User: The target is the HTH arsR-type domain-containing protein from Desulfurobacteriaceae.

Target sequence: MKPQEFIEALRVLSDETRIRILKILEEGPAYLCQITAVLGFSPSTVSVHMKKLKQFGFVEDRKEGIKVLFNLSEPKNENLREILKSVLREAEEFPTVKGDRIKLKEATLDRVCPLGGEGEEEEG

Starting minibinder: GIDVSKMTDEDLANFILDYKLLEADPDSNYRVFLDGNNLAIYYKDKDKYDYYPLTEKNYERARQLLQ

Predicted complex (target, then binder):
Amino acid sequence: MKPQEFIEALRVLSDETRIRILKILEEGPAYLCQITAVLGFSPSTVSVHMKKLKQFGFVEDRKEGIKVLFNLSEPKNENLREILKSVLREAEEFPTVKGDRIKLKEATLDRVCPLGGEGEEEEG
Amino acid sequence: GIDVSKMTDEDLANFILDYKLLEADPDSNYRVFLDGNNLAIYYKDKDKYDYYPLTEKNYERARQLLQ
Repeated sequence: MKPQEFIEALRVLSDETRIRILKILEEGPAYLCQITAVLGFSPSTVSVHMKKLKQFGFVEDRKEGIKVLFNLSEPKNENLREILKSVLREAEEFPTVKGDRIKLKEATLDRVCPLGGEGEEEEG
Repeated sequence: GIDVSKMTDEDLANFILDYKLLEADPDSNYRVFLDGNNLAIYYKDKDKYDYYPLTEKNYERARQLLQ
């Protein structure tokens, strides 16, 4: 990893909103609409954070039907993996992280995602 | 089928930004763009387009998100 890429990766991890996203994904995979609903920011704001997290391998995504599912990933650089683990361990005690977990339990697909439950779509 | 013309601004943003995030991957299989009055999603591996008609109202929102 080039030095400038490593420094930028550390800057990506130095943001509380991005740490909150990572802690949400530590609980399990989630859809963007769930993350947005838990954090309370605009979808555009959350999407910018997600793009930065994807750039350095902290998060990955995949298509699941018409929706996209996001999950926590480990960067290939061993030192970044260890730093990420330490950041997420420290963040365990953040009041915002604890609040997010309570909200995440209530942010089910049928409550917060725009396409309704999986059984409501009609194939024409 | 999905009718994006009935989505709120937030719902439309979540839908479009999902594909913008997929599109951002190196060698992405996906392209998301405007084609006339439609939101278009191209699937490279299938050489297939899905088209979602936009109203004049939500067209401007889609255009801003795709810039």

Advisor: All structures and binding outcomes here are computational predictions, and none comes from an assay.

User: In the first trial, how would binding shift if the binder took on L21→V?

Advisor: It is predicted to weaken. L21, on the binder's first helix, rests against the target's M50, K51 and F70, and its backbone hydrogen-bonds to K54. With valine, no reliable binding pose emerges. The shorter side chain probably cannot reach into that patch, and L21 stays.

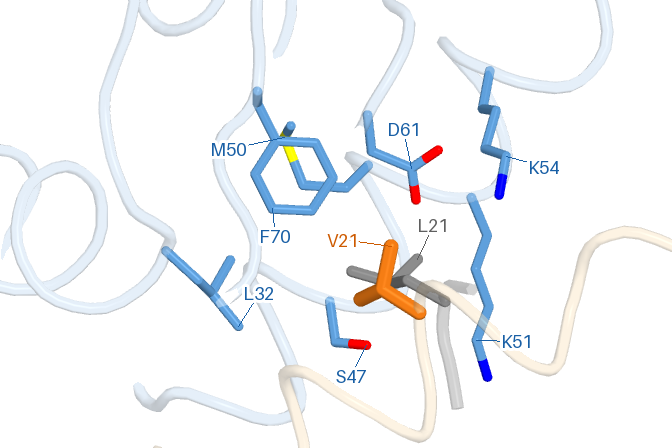
L21→V near target M50, K51, K54 and F70, with the old side chain gray, the new one orange and target residues blue. In every panel, a dashed line is a polar contact in that particular model; the discussion ignores those that don't recur across predictions.

User: Does N14→F make this a better binder?

Advisor: Yes, by prediction. On the same helix, N14 touches the target's C33 and P43, while phenylalanine also reaches L32 and T36. An aromatic ring plausibly suits this largely nonpolar surface better than a small amide. Elsewhere, binder L21 gains target S47 and binder A24 gains K51, though binder E10 loses P43 and Y19 loses a hydrogen bond to the I66 backbone. This becomes the parent sequence.

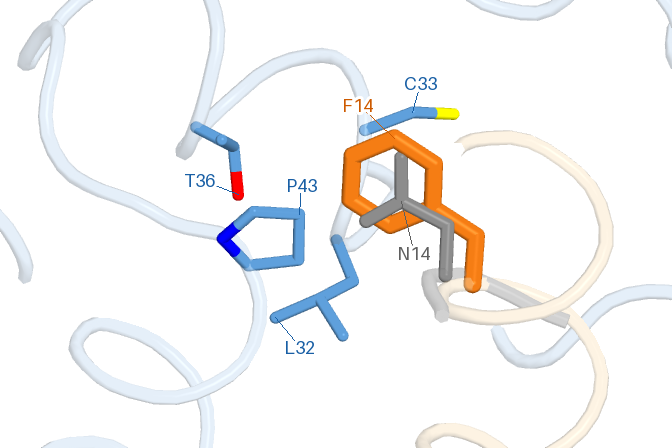
N14→F beside target L32, C33, T36 and P43.

User: Can F14→D be regarded as beneficial for engaging the target?

Advisor: No, it is predicted to be highly detrimental. The ring's packing against target L32, C33, T36 and P43 gives way to an uncertain pose. Aspartate offers little nonpolar surface, and burying its charge there would likely be costly. F14 remains.

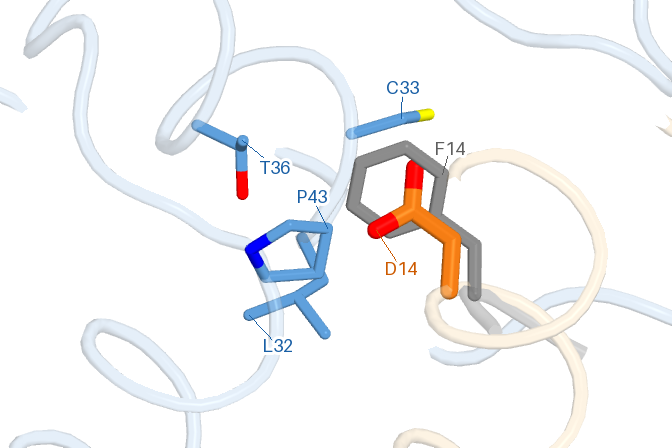
F14→D beside target L32, C33, T36 and P43.

User: Does D11→E + A13→Y + Y43→F disrupt association with the target?

Advisor: Yes, severely, according to the predictions. In the parent sequence, D11 contacts the target's P114, A13 sits against P43, and Y43, on the binder's second strand, grazes K63. The variant has no convincing pose. Tyrosine may be too bulky for alanine's place, but the three effects cannot be separated. None is kept.

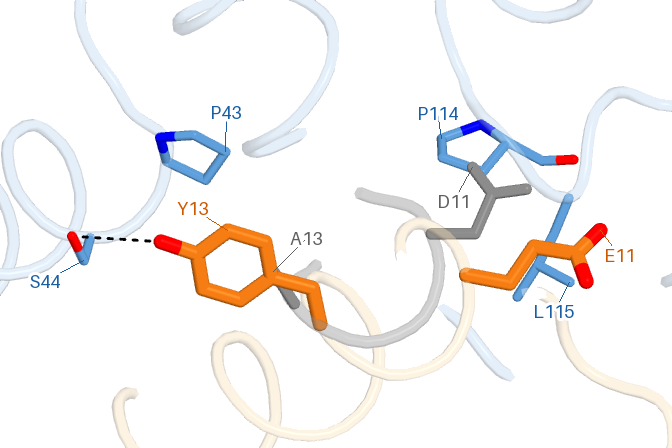
D11→E and A13→Y near target P43, S44, P114 and L115.

User: How would binding shift with I2→L + D11→N + D18→V?

Advisor: It is expected to weaken sharply. Binder I2 touches target I66, D11 touches P114, and D18 lies against V68 and hydrogen-bonds to its backbone. The variant cannot be placed with confidence. Valine's side chain cannot form that hydrogen bond, which is one possible cause among three changes. The parent sequence stands.

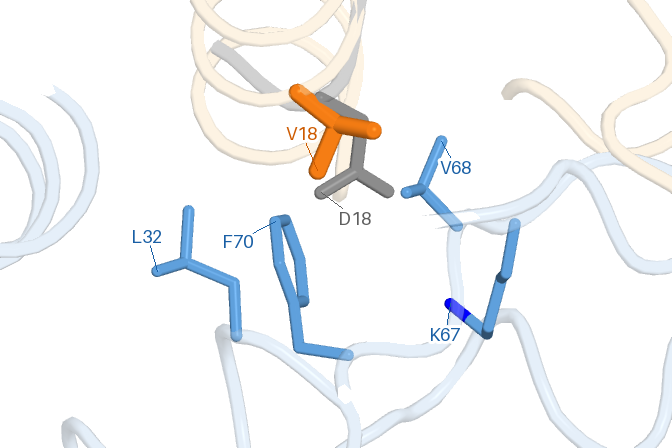
D18→V, overlaid on the earlier design's pose, near target L32, K67, V68 and F70.

User: Does D11→P + D18→N + L22→Y improve the binder?

Advisor: No, it is predicted to be much worse, with no dependable pose. The substitutions alter the contact of D11 with target P114 and those of D18 and L22 with V68. Proline could distort the binder's helix, asparagine removes a charge, and tyrosine adds bulk. Any could contribute, and all are dropped.

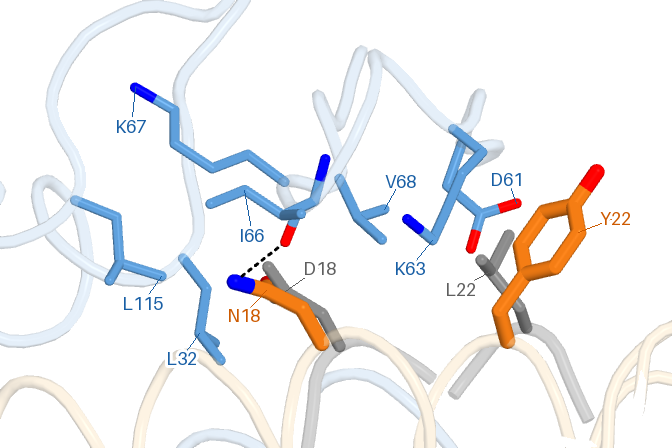
D18→N and L22→Y near target L32, D61, K63 and V68.

User: Is I2→L alone beneficial for engagement?

Advisor: Yes, it is predicted to be beneficial. Both side chains, in the binder's N-terminal loop, lie against target I66, so the contacts do not explain the gain. Leucine joins the parent sequence. This also suggests that the earlier loss with I2→L + D11→N + D18→V came from the other substitutions.

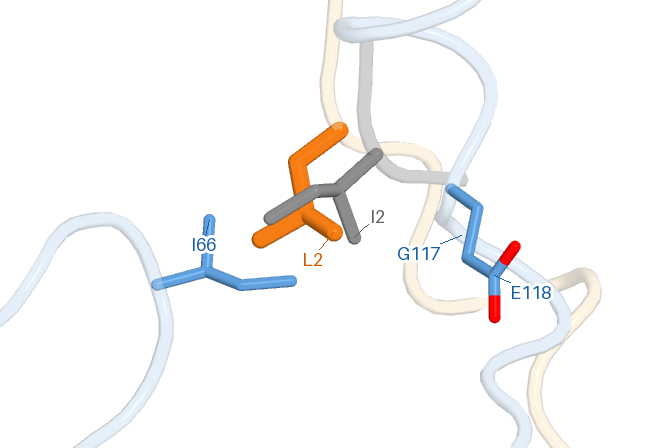
I2→L near target I66, G117 and E118.

User: Does L22→H disrupt association?

Advisor: Yes, the predicted disruption is large. Binder L22 meets V68 on a target strand, and histidine leaves the pose unresolved. A flat, polar ring is probably a poor substitute for leucine against a nonpolar valine. L22 is retained.

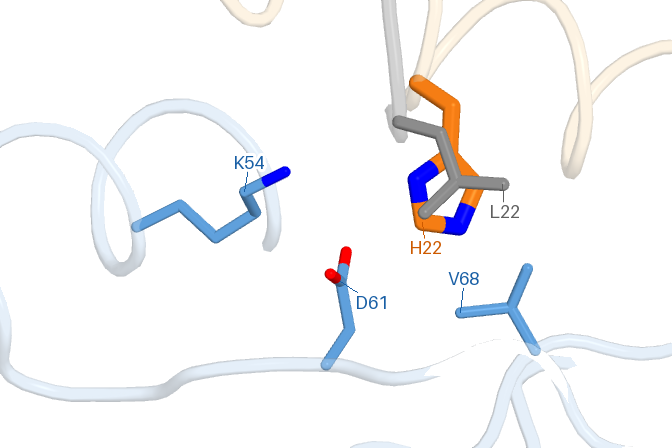
L22→H near target K54, D61 and V68.

User: How would binding shift with D18→E + A24→S + N58→Q?

Advisor: It is predicted to strengthen. Binder E18 preserves aspartate's packing and hydrogen bond at target V68, and adds contact with L32 and a salt bridge to K67, presumably thanks to its extra carbon. Binder S24 stays against K51 and adds a hydrogen bond to K54. Position 58, on the binder's second helix, has no lasting target contact either way. The new polar interactions are plausible contributors, though neither is isolated. All three substitutions carry forward.

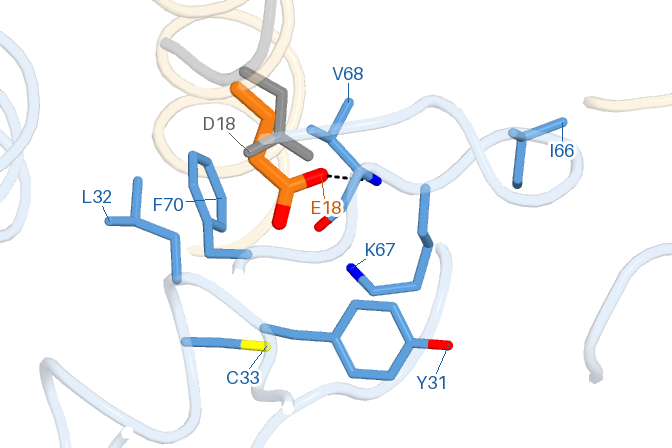
D18→E near target L32, K67 and V68.

User: Does G1→K + F15→E + L17→M make a better binder?

Advisor: No, a far worse one in the predictions, with no trustworthy pose. In the parent sequence, G1 only brushes target E123, F15 brushes I66, and L17 rests on P43 and S47. A charge at 15 or a more flexible side chain at 17 might unsettle the helix's packing, but the cause is unresolved. The set is discarded.

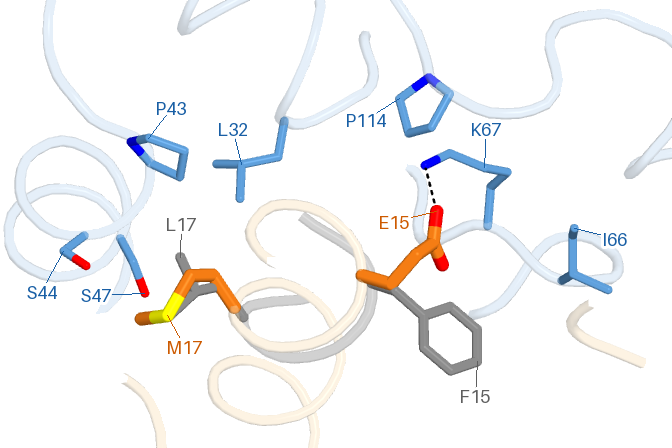
L17→M and F15→E near target P43, S47 and I66.

User: Can S5→T be regarded as beneficial?

Advisor: No, it is predicted to be inconsequential. Neither residue at this binder loop position contacts the target consistently. Binder M7 picks up target L115 without an evident benefit, and the parent sequence keeps S5.

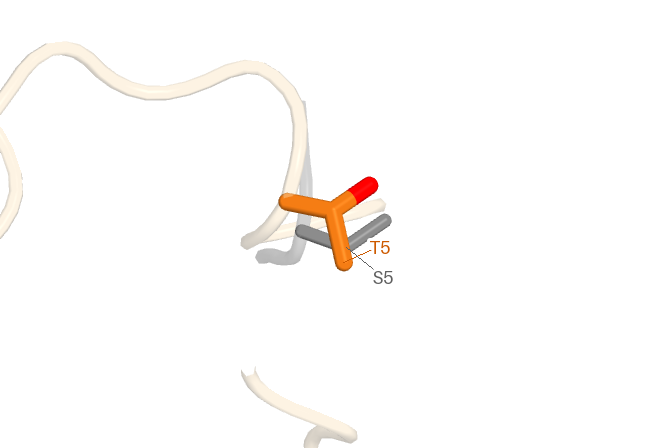
S5→T, with no target residue close enough to be drawn.

User: Does L2→I + K6→H + S24→Y disrupt association?

Advisor: Yes, it is predicted to be strongly disrupted. Binder I2 holds on to target I66 and adds L115, while position 6 has no stable contact before or after. Y24 touches K51 and Q55 but loses serine's hydrogen bond to K54. That loss may matter, as may undoing the favorable leucine at 2. Touching more residues does not ensure a better fit, and none of these is adopted.

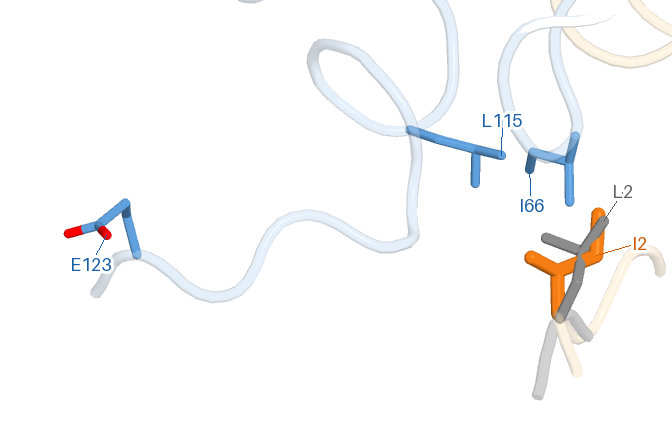
L2→I near target I66, L115 and E123.

User: How would binding shift with E18→L?

Advisor: It is expected to weaken greatly, and no clear pose is found. Leucine could in principle cover target L32 and V68 as binder E18 does, but its side chain can supply neither the salt bridge to K67 nor the hydrogen bond to the V68 backbone. Those polar interactions appear important, and E18 stays.

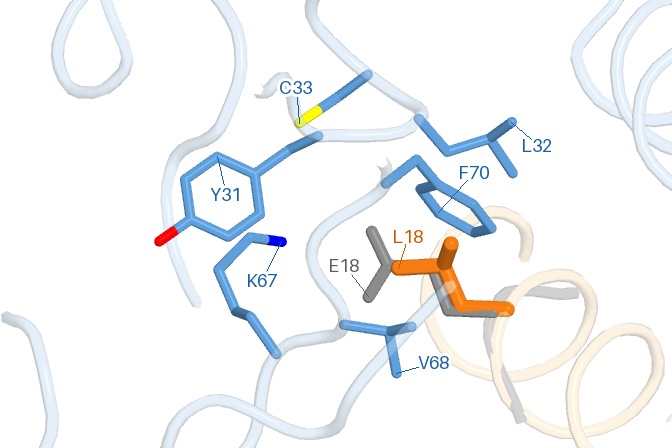
E18→L, overlaid on the earlier design's pose, near target L32, K67 and V68.

User: Does L17→F + L22→R + L65→I make a better binder?

Advisor: No, it is predicted to be much worse and lacks a credible pose. Binder L17 sits on target P43 and S47, L22 now contacts D61, R62 and V68, and L65 just skims S44. Phenylalanine might crowd its site, and arginine might suit V68 poorly despite the nearby D61. Neither idea is tested alone, and the parent sequence is unchanged.

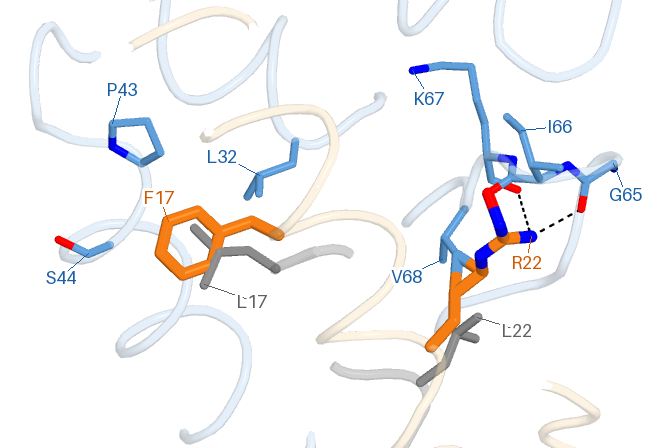
L22→R and L17→F near target P43, S44, K67 and V68.

User: Is F14→W + E18→D beneficial for engagement?

Advisor: No, it is predicted to be very detrimental. Binder W14 keeps phenylalanine's contacts with target L32, C33, T36 and P43 and adds P114. D18 keeps its interactions with V68 but loses L32 and the K67 salt bridge. The shorter acid may be responsible, although tryptophan could also fit less well. F14 and E18 remain.

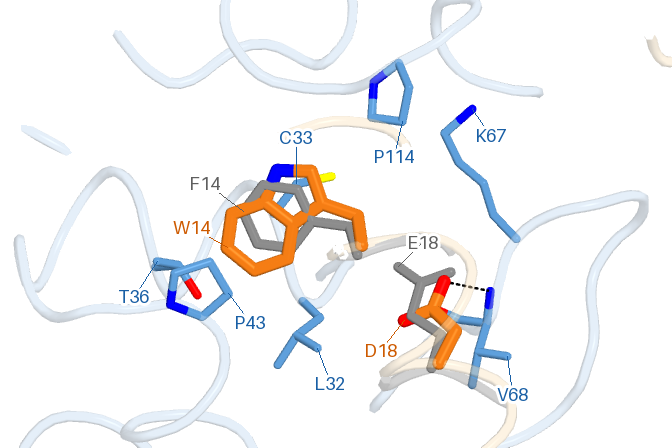
F14→W and E18→D near target L32, C33, P43, K67 and V68.

User: Does I16→V + Y43→E disrupt association?

Advisor: No, association is predicted to improve. Binder position 16 has no persistent target contact with either residue, and E43 gives up tyrosine's contact with target K63. Meanwhile, binder F15 packs against I66, and Y19 against I66 and V68. The helix may settle better against the target, an indirect effect that cannot be assigned to either substitution. Both enter the parent sequence.

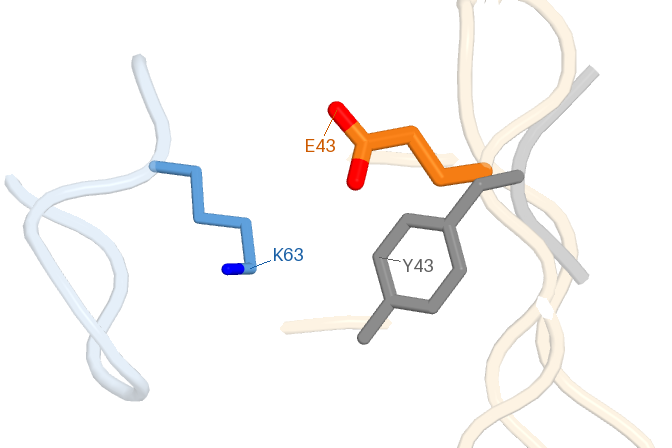
Y43→E near target K63.

User: How would binding shift with F14→Q + E18→D + L22→G?

Advisor: It is predicted to weaken drastically, leaving no well-defined pose. Glutamine replaces the ring that covers target L32, C33, T36, P43 and P114. Aspartate shortens the acid that reaches K67, and glycine removes the side chain touching D61, R62 and V68. Each plausibly hurts, in unknown proportions, and none is kept.

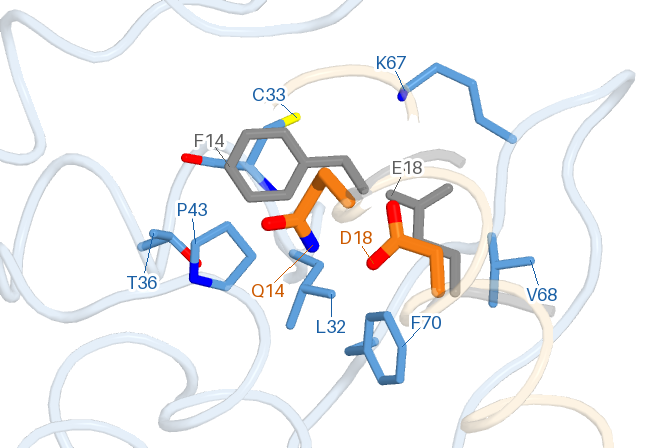
E18→D and F14→Q, overlaid on the earlier design's pose, near target L32, C33, P43, K67 and V68.

User: Which design is best overall, and what does this target want from a binder?

Advisor: The best carries I2→L + N14→F + I16→V + D18→E + A24→S + Y43→E + N58→Q. It has a confidently modelled interface and is predicted to bind far better than the starting design.

Final sequence: GLDVSKMTDEDLAFFVLEYKLLESDPDSNYRVFLDGNNLAIYEKDKDKYDYYPLTEKQYERARQLLQ

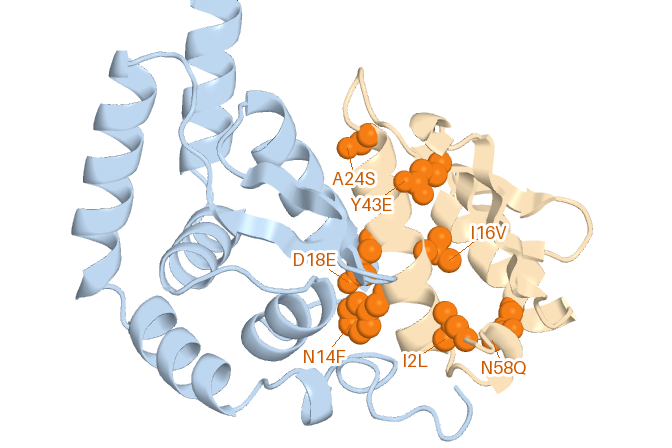
The whole final complex, with the target pale blue, the binder pale orange and side chains that differ from the start as orange spheres.

The predictions favor an interface carried by the binder's first helix, especially positions 14, 18, 21 and 22. They prefer phenylalanine at 14, over the target's L32, C33, T36 and P43, and glutamate at 18, reaching K67 and the V68 backbone. Leucine is favored at 21 against M50, K51 and F70, at 22 against V68, and at loop position 2 against I66.

Around these, binder A13 and L17 meet target P43, F15 and Y19 meet I66, and S24 and D25 make polar contacts with K54. Their individual contributions remain untested.

The clearest things to avoid are aspartate at 14, leucine at 18, valine at 21 and histidine at 22. Returning to aspartate at 18, or adding bulk at 13, 17 or 24, also looks unfavorable, though only in combination with other substitutions. Overall, the predictions favor well-fitting nonpolar side chains on the target's nonpolar patches, with polar groups placed to reach its lysines and exposed backbone.